# Designing a minibinder against a lipocalin-like protein

The target is a lipocalin-like domain-containing protein from Aureispira.

Target sequence: MRLFMLLAGVTLFLASCTTNYEVKDLYGQWEGKSMGFTFNEDSSCEIKINGEKYPGDTHWRAAMGNTLEFTANGKVIMSNVTVKSLKDDVLTIEMRPMLNPKDLTTVIHEMKRVE

Starting binder sequence: NEMTKEEREAQRALERFMREFERYMRELIKIAKMIQKGKNKGAKKKLKKAKKKLKKLKKRVEKYADGNEDAQELLDAIFVLIFNVDLYLIAVKQ

Here is the predicted structure of the unmutated complex.
């Protein structure tokens, strides 16, 4: 029991250090084939997926495990988003639909910073 | 004091829209299972149809959204569900 808890704690800590970027590196506009995101310093954002822009005031925050959480009207609208890499003005994210927690469907999407 | 005729009509309409939304949610869960089984071509067709149905429902609910909190909440839920459909559409193209 005691050793097991120590190993679990160490494992979780090491897993959270897999991607090397700073939150400020996300600021700006990103566009890919099927998605676009704008991350503003004031926590506001713009989200576009498959040509559909999420309406109204949306916000973002960086969370544990290199994940991103998106909200609108005080409600989480998207939270299964992980930054897989951020290098040389290329942002790669991994997303899972939120419809069914047992669903392992995964979308990996590469985006480039817009100049 | 008592609900107006207009308020009663809006309540009945929103109840119908909610049942329709729930039906589309169940349909999308079935489509997600098709994707899990590798039936991507069939799932893609059903996803496109589901997106069209959700967009039509959205337009009908929008007519009630001004000043109606329940209608606005349903609109928000519809947008989230459309996001999920779009994620599945991207997934079946990968």

All structures and outcomes here are computed predictions, and none has been tested in the laboratory.

## Step 1: L28N, I29F, F83N and L87R

These four mutations bring a large predicted loss. In the starting binder, Leu28 and Ile29 of helix 1 rest against target Leu99. On helix 3, Phe83 covers target Ile47, Ile49 and Tyr54, while Leu87 meets target Ile49, Met95 and Pro97. The variant cannot be placed reliably, so its contacts are unknown. Polar or charged groups probably suit these greasy surfaces poorly, and the starting binder remains the working design.

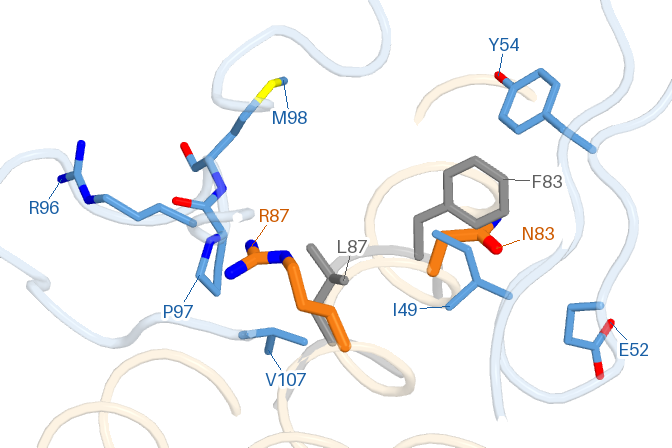
L87R and F83N, overlaid on the earlier pose near target Ile49, Tyr54 and Pro97, with old side chains gray, new ones orange and target residues blue. Dashes in these pictures mark polar contacts in a single prediction; the description keeps to bonds found in a majority of the models.

## Step 2: Y88H and Q94V

The modelled interface deteriorates sharply. Binder Tyr88 lies against target Pro97, Asp103 and Thr105 and hydrogen-bonds to Asp103, while the binder's last residue, Gln94, bonds to the backbone of target Thr106 and Ile108. Histidine has a shorter reach than tyrosine, and valine's side chain cannot hydrogen-bond. Either could matter, but no dependable pose emerges to tell us.

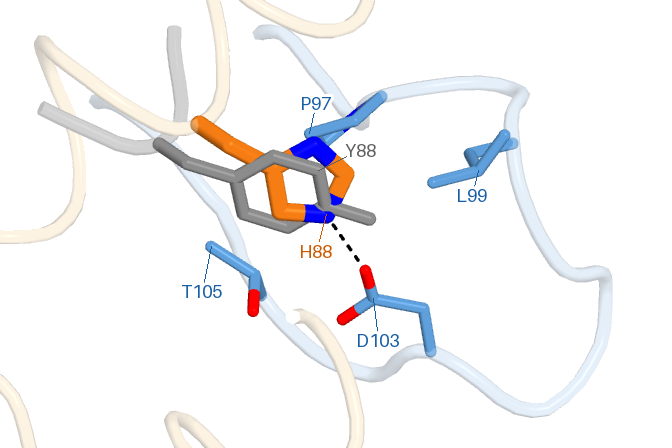
Y88H beside target Pro97, Leu99, Asp103 and Thr105.

## Step 3: A32K, F79M, D86S and A91Y

This set scores far below the working design. Binder Ala91 only grazes target Thr105 and Val107, whereas tyrosine reaches Met95, Arg96, Pro97 and Leu104. Binder Met79 loses phenylalanine's contact with target Tyr54, Ser86 gives up the hydrogen bond to target Asn50, and Lys32 contributes little. The binder shifts, taking its Leu28 and Ile29 off target Leu99. The bulky tyrosine may gain its contacts by displacing others.

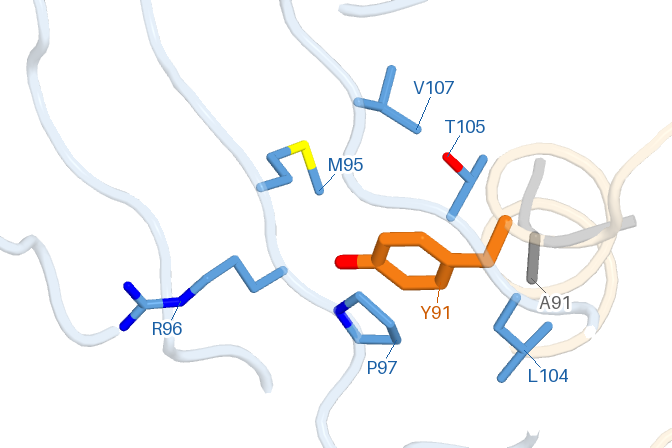
A91Y near target Met95, Pro97 and Thr105, with the old binder overlaid on the new pose.

## Step 4: D76E, F79M, F83Y and N84R

Together, these helix 3 mutations are predicted to be very harmful. Binder Glu76 and Met79 keep their predecessors' partners. Tyr83 leaves target Ile47 and Tyr54 for Met78 and Met95, perhaps bringing its hydroxyl into unsuitably nonpolar surroundings. Binder Arg84 trades asparagine's bonds to the backbone of target Met98 and Leu99 for one to Pro97, and lies along Pro97 and Leu99. No single mutation can be blamed.

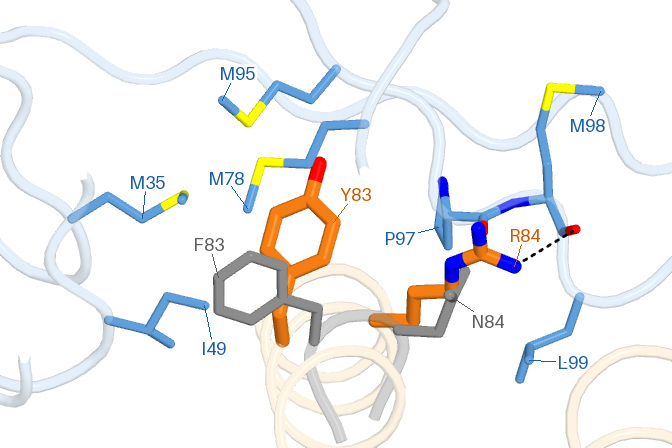
F83Y and N84R among target Ile49, Met78, Met95, Pro97 and Leu99.

## Step 5: M25Q and L87I

The modelled interface improves, and this variant becomes the working design. Binder Ile87 touches the same target residues as leucine, namely Ile49, Met95 and Pro97. On helix 1, Gln25 just brushes target Leu99, where methionine had no lasting contact. Isoleucine's different branching may fit the hydrophobic patch more closely, but the contacts do not explain the gain.

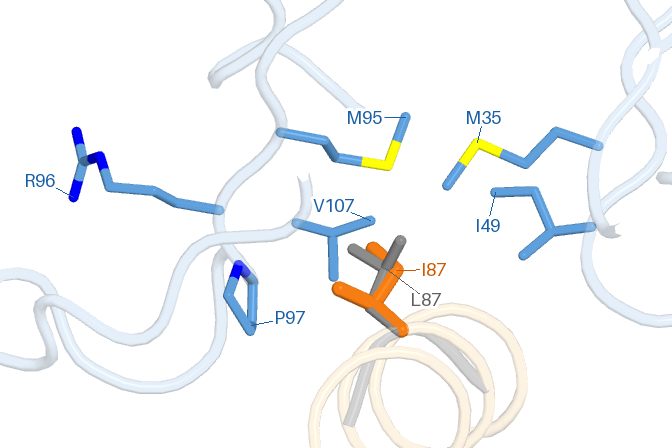
L87I facing target Ile49, Met95 and Pro97.

## Step 6: Q25N and L28F

With this pair, the modelled interaction gets much weaker. Binder Asn25 stays as marginal as glutamine. Phe28, however, meets target Asn100 instead of Leu99, and binder Ile29 loses Leu99 too. The hydrogen bond from binder Gln36 to target Asp103 also goes. The larger ring seems to unsettle how helix 1 sits on this target loop.

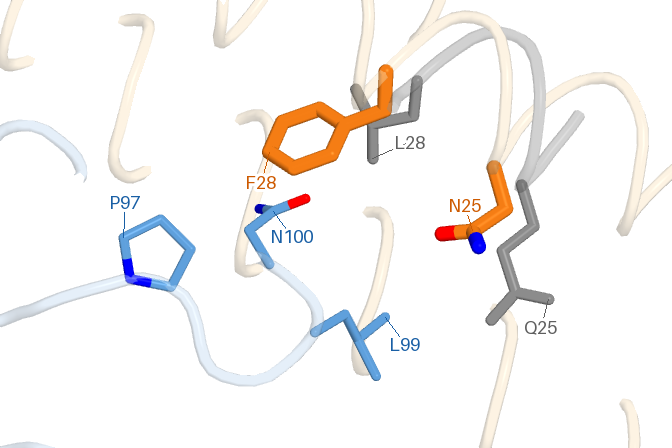
L28F and Q25N beside target Pro97, Leu99 and Asn100.

## Step 7: Y88H and A91W

The result is a large predicted loss. Binder His88 touches target Pro97 and Leu99 but lacks tyrosine's hydrogen bond to Asp103. Trp91 spreads over target Pro97, Asp103, Thr105 and Val107, much of it surface that Tyr88 used to cover. Both mutations echo earlier losses, suggesting that this corner favors tyrosine at 88 with a small neighbor at 91.

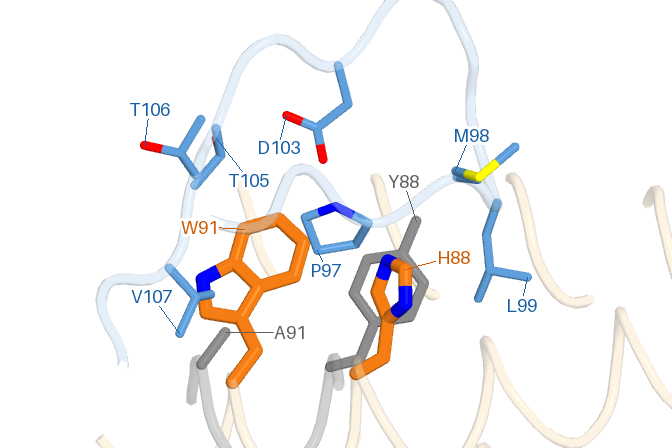
Y88H and A91W against target Pro97, Asp103, Thr105 and Val107.

## Step 8: K51R and A91G

This variant scores far below the working design. Binder Lys51, on helix 2, forms a salt bridge with target Glu52. Arginine keeps the charge but settles against target Asn50, and the bridge disappears. Gly91 only skims target Val107, and glycine tends to destabilize helices. Both are plausible costs, so even a conservative substitution needs checking.

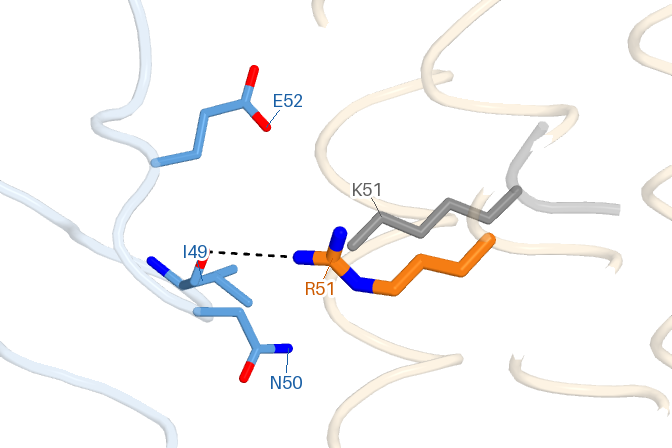
K51R near target Ile49, Asn50 and Glu52.

## Step 9: E73D, D76N, F83L and I87F

The modelled interface deteriorates markedly. The shorter binder Asp73 loses the salt bridge to target Lys75, and Asn76 loses the hydrogen bond to target Asn73. Binder Leu83 stays on hydrophobic ground, at target Ile49, Tyr54 and Met78. Phe87 keeps target Met95 and Pro97 but releases Ile49. With so much changing together, the loss cannot be assigned to one position.

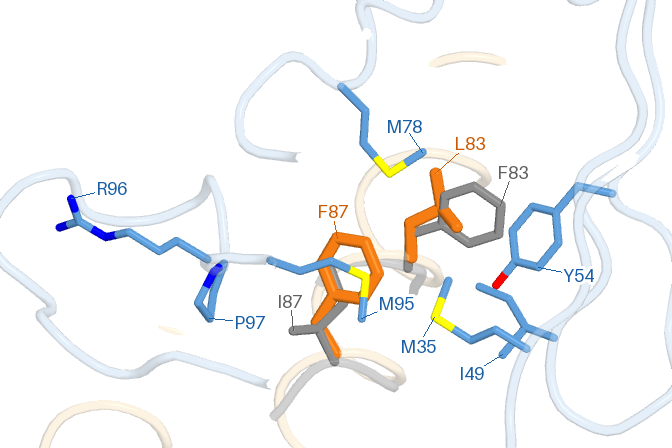
I87F and F83L among target Ile49, Tyr54, Met78, Met95 and Pro97.

## Step 10: I35N and K51E

These two mutations are predicted to be very harmful. Binder Ile35 had only slight contact with target Thr105, and asparagine has none that persists. Glu51 replaces the salt bridge partner of target Glu52 with a like charge and makes no lasting contact either. Repulsion may contribute as the binder shifts and its Leu28 leaves target Leu99.

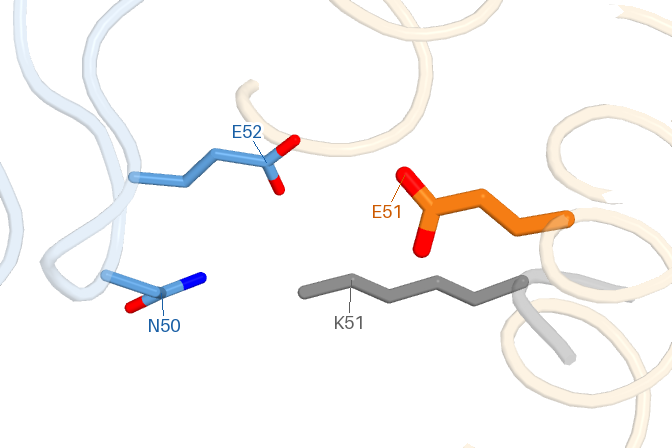
K51E near target Asn50 and Glu52.

## Step 11: K51P and F79Y

Here the modelled interaction gets weaker. Binder Tyr79 lies against target Tyr54 and Pro55, just as phenylalanine does. Pro51 abandons target Glu52, and the hydrogen bond from binder Asp86 to target Asn50 is lost. Proline is the likelier cause, since it removes the charge and can distort helix 2.

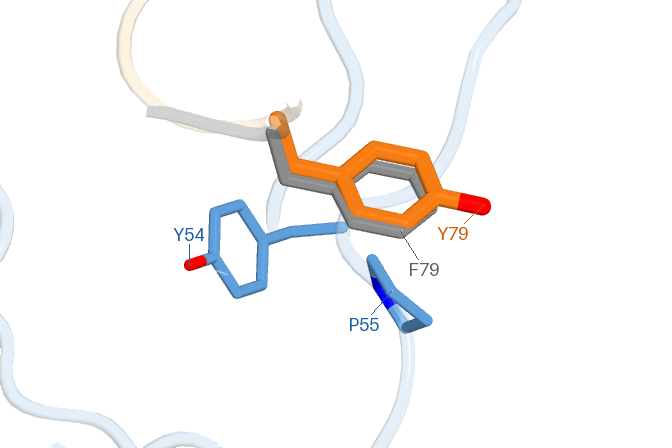
F79Y beside target Tyr54 and Pro55.

## Step 12: N84H and D86N

This pair brings a predicted gain and joins the working design. Binder His84 exchanges backbone hydrogen bonds with target Met98 and Leu99 for one with Pro97, and its ring rests on Pro97 and Leu99. Binder Asn86 keeps the bond to target Asn50, adds contact with Ile49, and removes a negative charge close to target Glu52.

Relief of that repulsion is an appealing explanation, though the two mutations are not tested apart. Arg84 makes contacts much like histidine's in step 4, so those contacts alone do not ensure a gain.

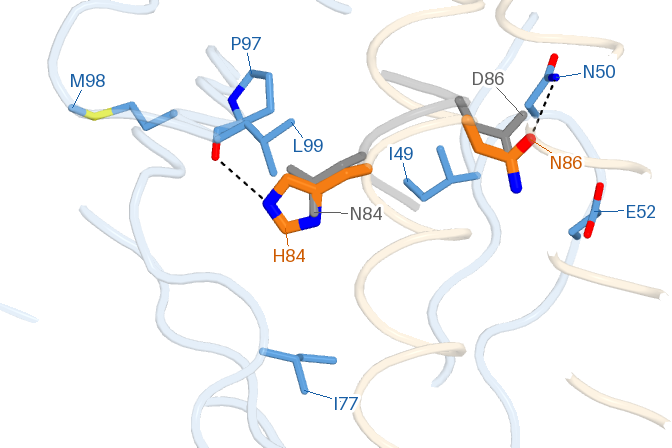
D86N and N84H near target Ile49, Asn50, Glu52, Pro97 and Leu99.

## Step 13: I29K and F83D

The variant scores far below the working design and adopts a different pose. Binder Lys29 moves from target Leu99 to Asn50. Binder Asp83 leaves the cluster of target Ile47, Ile49, Tyr54 and Met78 for Pro97. Burying a charge is costly, which probably explains why the original arrangement does not survive two of them.

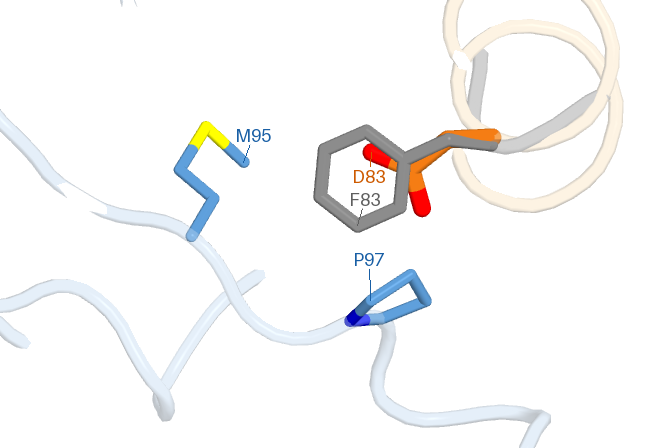
F83D near target Met95 and Pro97, with the old binder overlaid on the new pose.

## Step 14: Q36K and F79Y

These mutations are predicted to be harmless but bring no gain, so neither is kept. Binder Lys36 drops glutamine's hydrogen bonds to target Asp103 and the Lys102 backbone, which therefore look dispensable. Tyr79 again preserves contact with target Tyr54 and Pro55, supporting the suspicion that proline causes the loss in step 11.

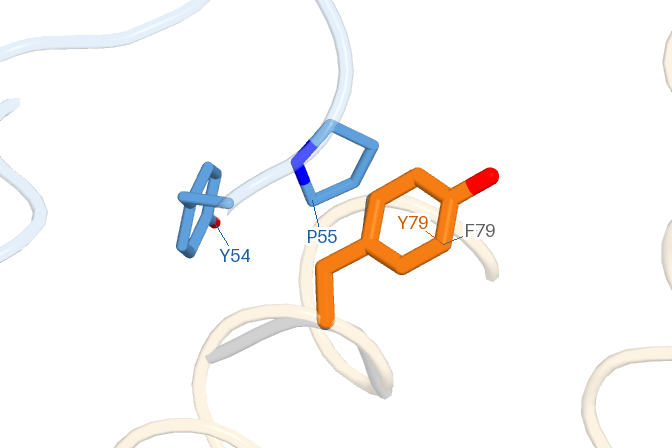
F79Y next to target Tyr54 and Pro55.

## Step 15: K30E, F79D, F83L and I90V

The modelled interface improves, and all four mutations enter the working design. Binder position 30 has no lasting target contact before or after. Asp79 still meets target Tyr54 and Pro55, so a ring is not required there. Binder Leu83 keeps target Ile49, Tyr54 and Met78 while releasing Ile47, and Val90 keeps target Ser34, Met35 and Asn50 while releasing Val107.

The contacts do not account for the gain. Notice that F83L also belongs to the losing set in step 9: a group's outcome is no verdict on each member.

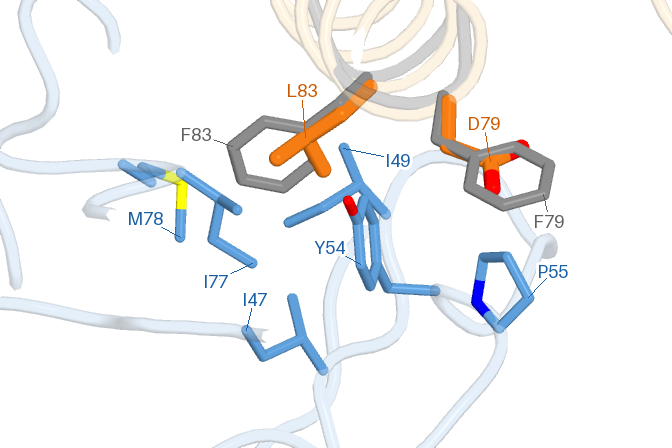
F83L and F79D among target Ile49, Tyr54, Pro55 and Met78.

## Step 16: L83M and L89I

The modelled interaction is essentially unchanged, and the working design stays. Binder Met83 retains leucine's partners and adds target Ile77, while Ile89 makes fuller contact with target Asn50. Methionine appears to be another acceptable hydrophobic residue at 83, but touching more of the target does not necessarily help.

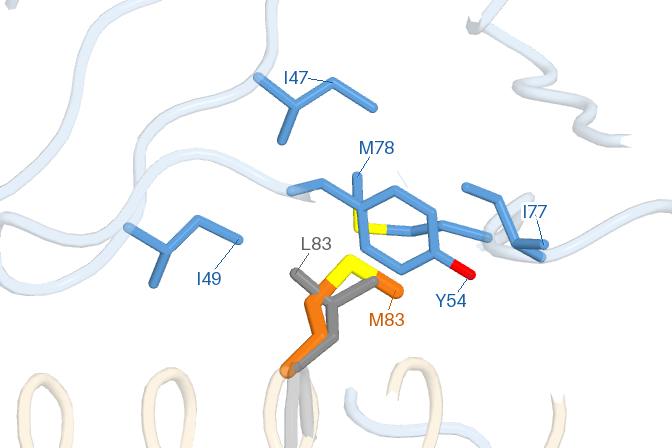
L83M among target Ile49, Tyr54, Ile77 and Met78.

## What the predictions favor

The best design comes from step 15 and carries M25Q, K30E, F79D, F83L, N84H, D86N, L87I and I90V. It scores far above the start, and its interface is predicted with confidence.

Final binder sequence: NEMTKEEREAQRALERFMREFERYQRELIEIAKMIQKGKNKGAKKKLKKAKKKLKKLKKRVEKYADGNEDAQELLDAIDVLILHVNIYLVAVKQ

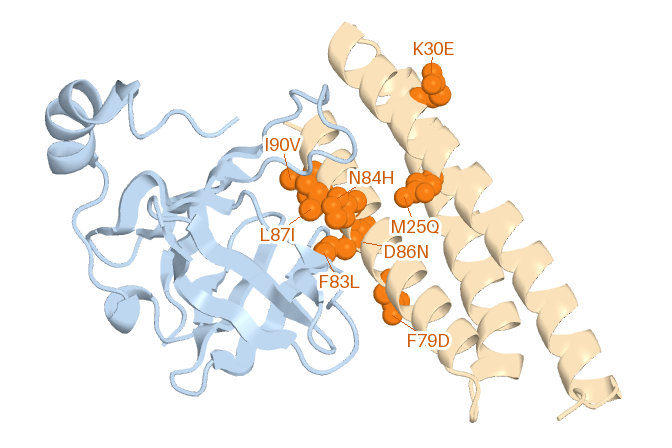
The final complex, with the target pale blue, the binder pale orange and side chains that differ from the start as orange spheres.

The predictions favor a hydrophobic center on binder helix 3: leucine or methionine at 83 against target Ile49, Tyr54 and Met78, and isoleucine at 87 against target Met95 and Pro97. Binder Val80 and Val90 flank these, on target Ile77 and Met35 respectively. Target Leu99 is best served by the aliphatic Leu28 and Ile29 of the binder, together with His84.

Around this center, the favored binder residues are Tyr88 bonding to target Asp103, neutral Asn86 bonding to target Asn50, Asp76 bonding to target Asn73, and Lys51 and Lys55 pairing with target Glu52. Binder positions 36 and 79 appear more forgiving.

The predictions argue against polar or charged residues at binder positions 83 and 87, histidine at 88, large rings or glycine at 91, and replacing Leu28, Ile29 or Lys51. Since every step combines mutations, these preferences remain inferences.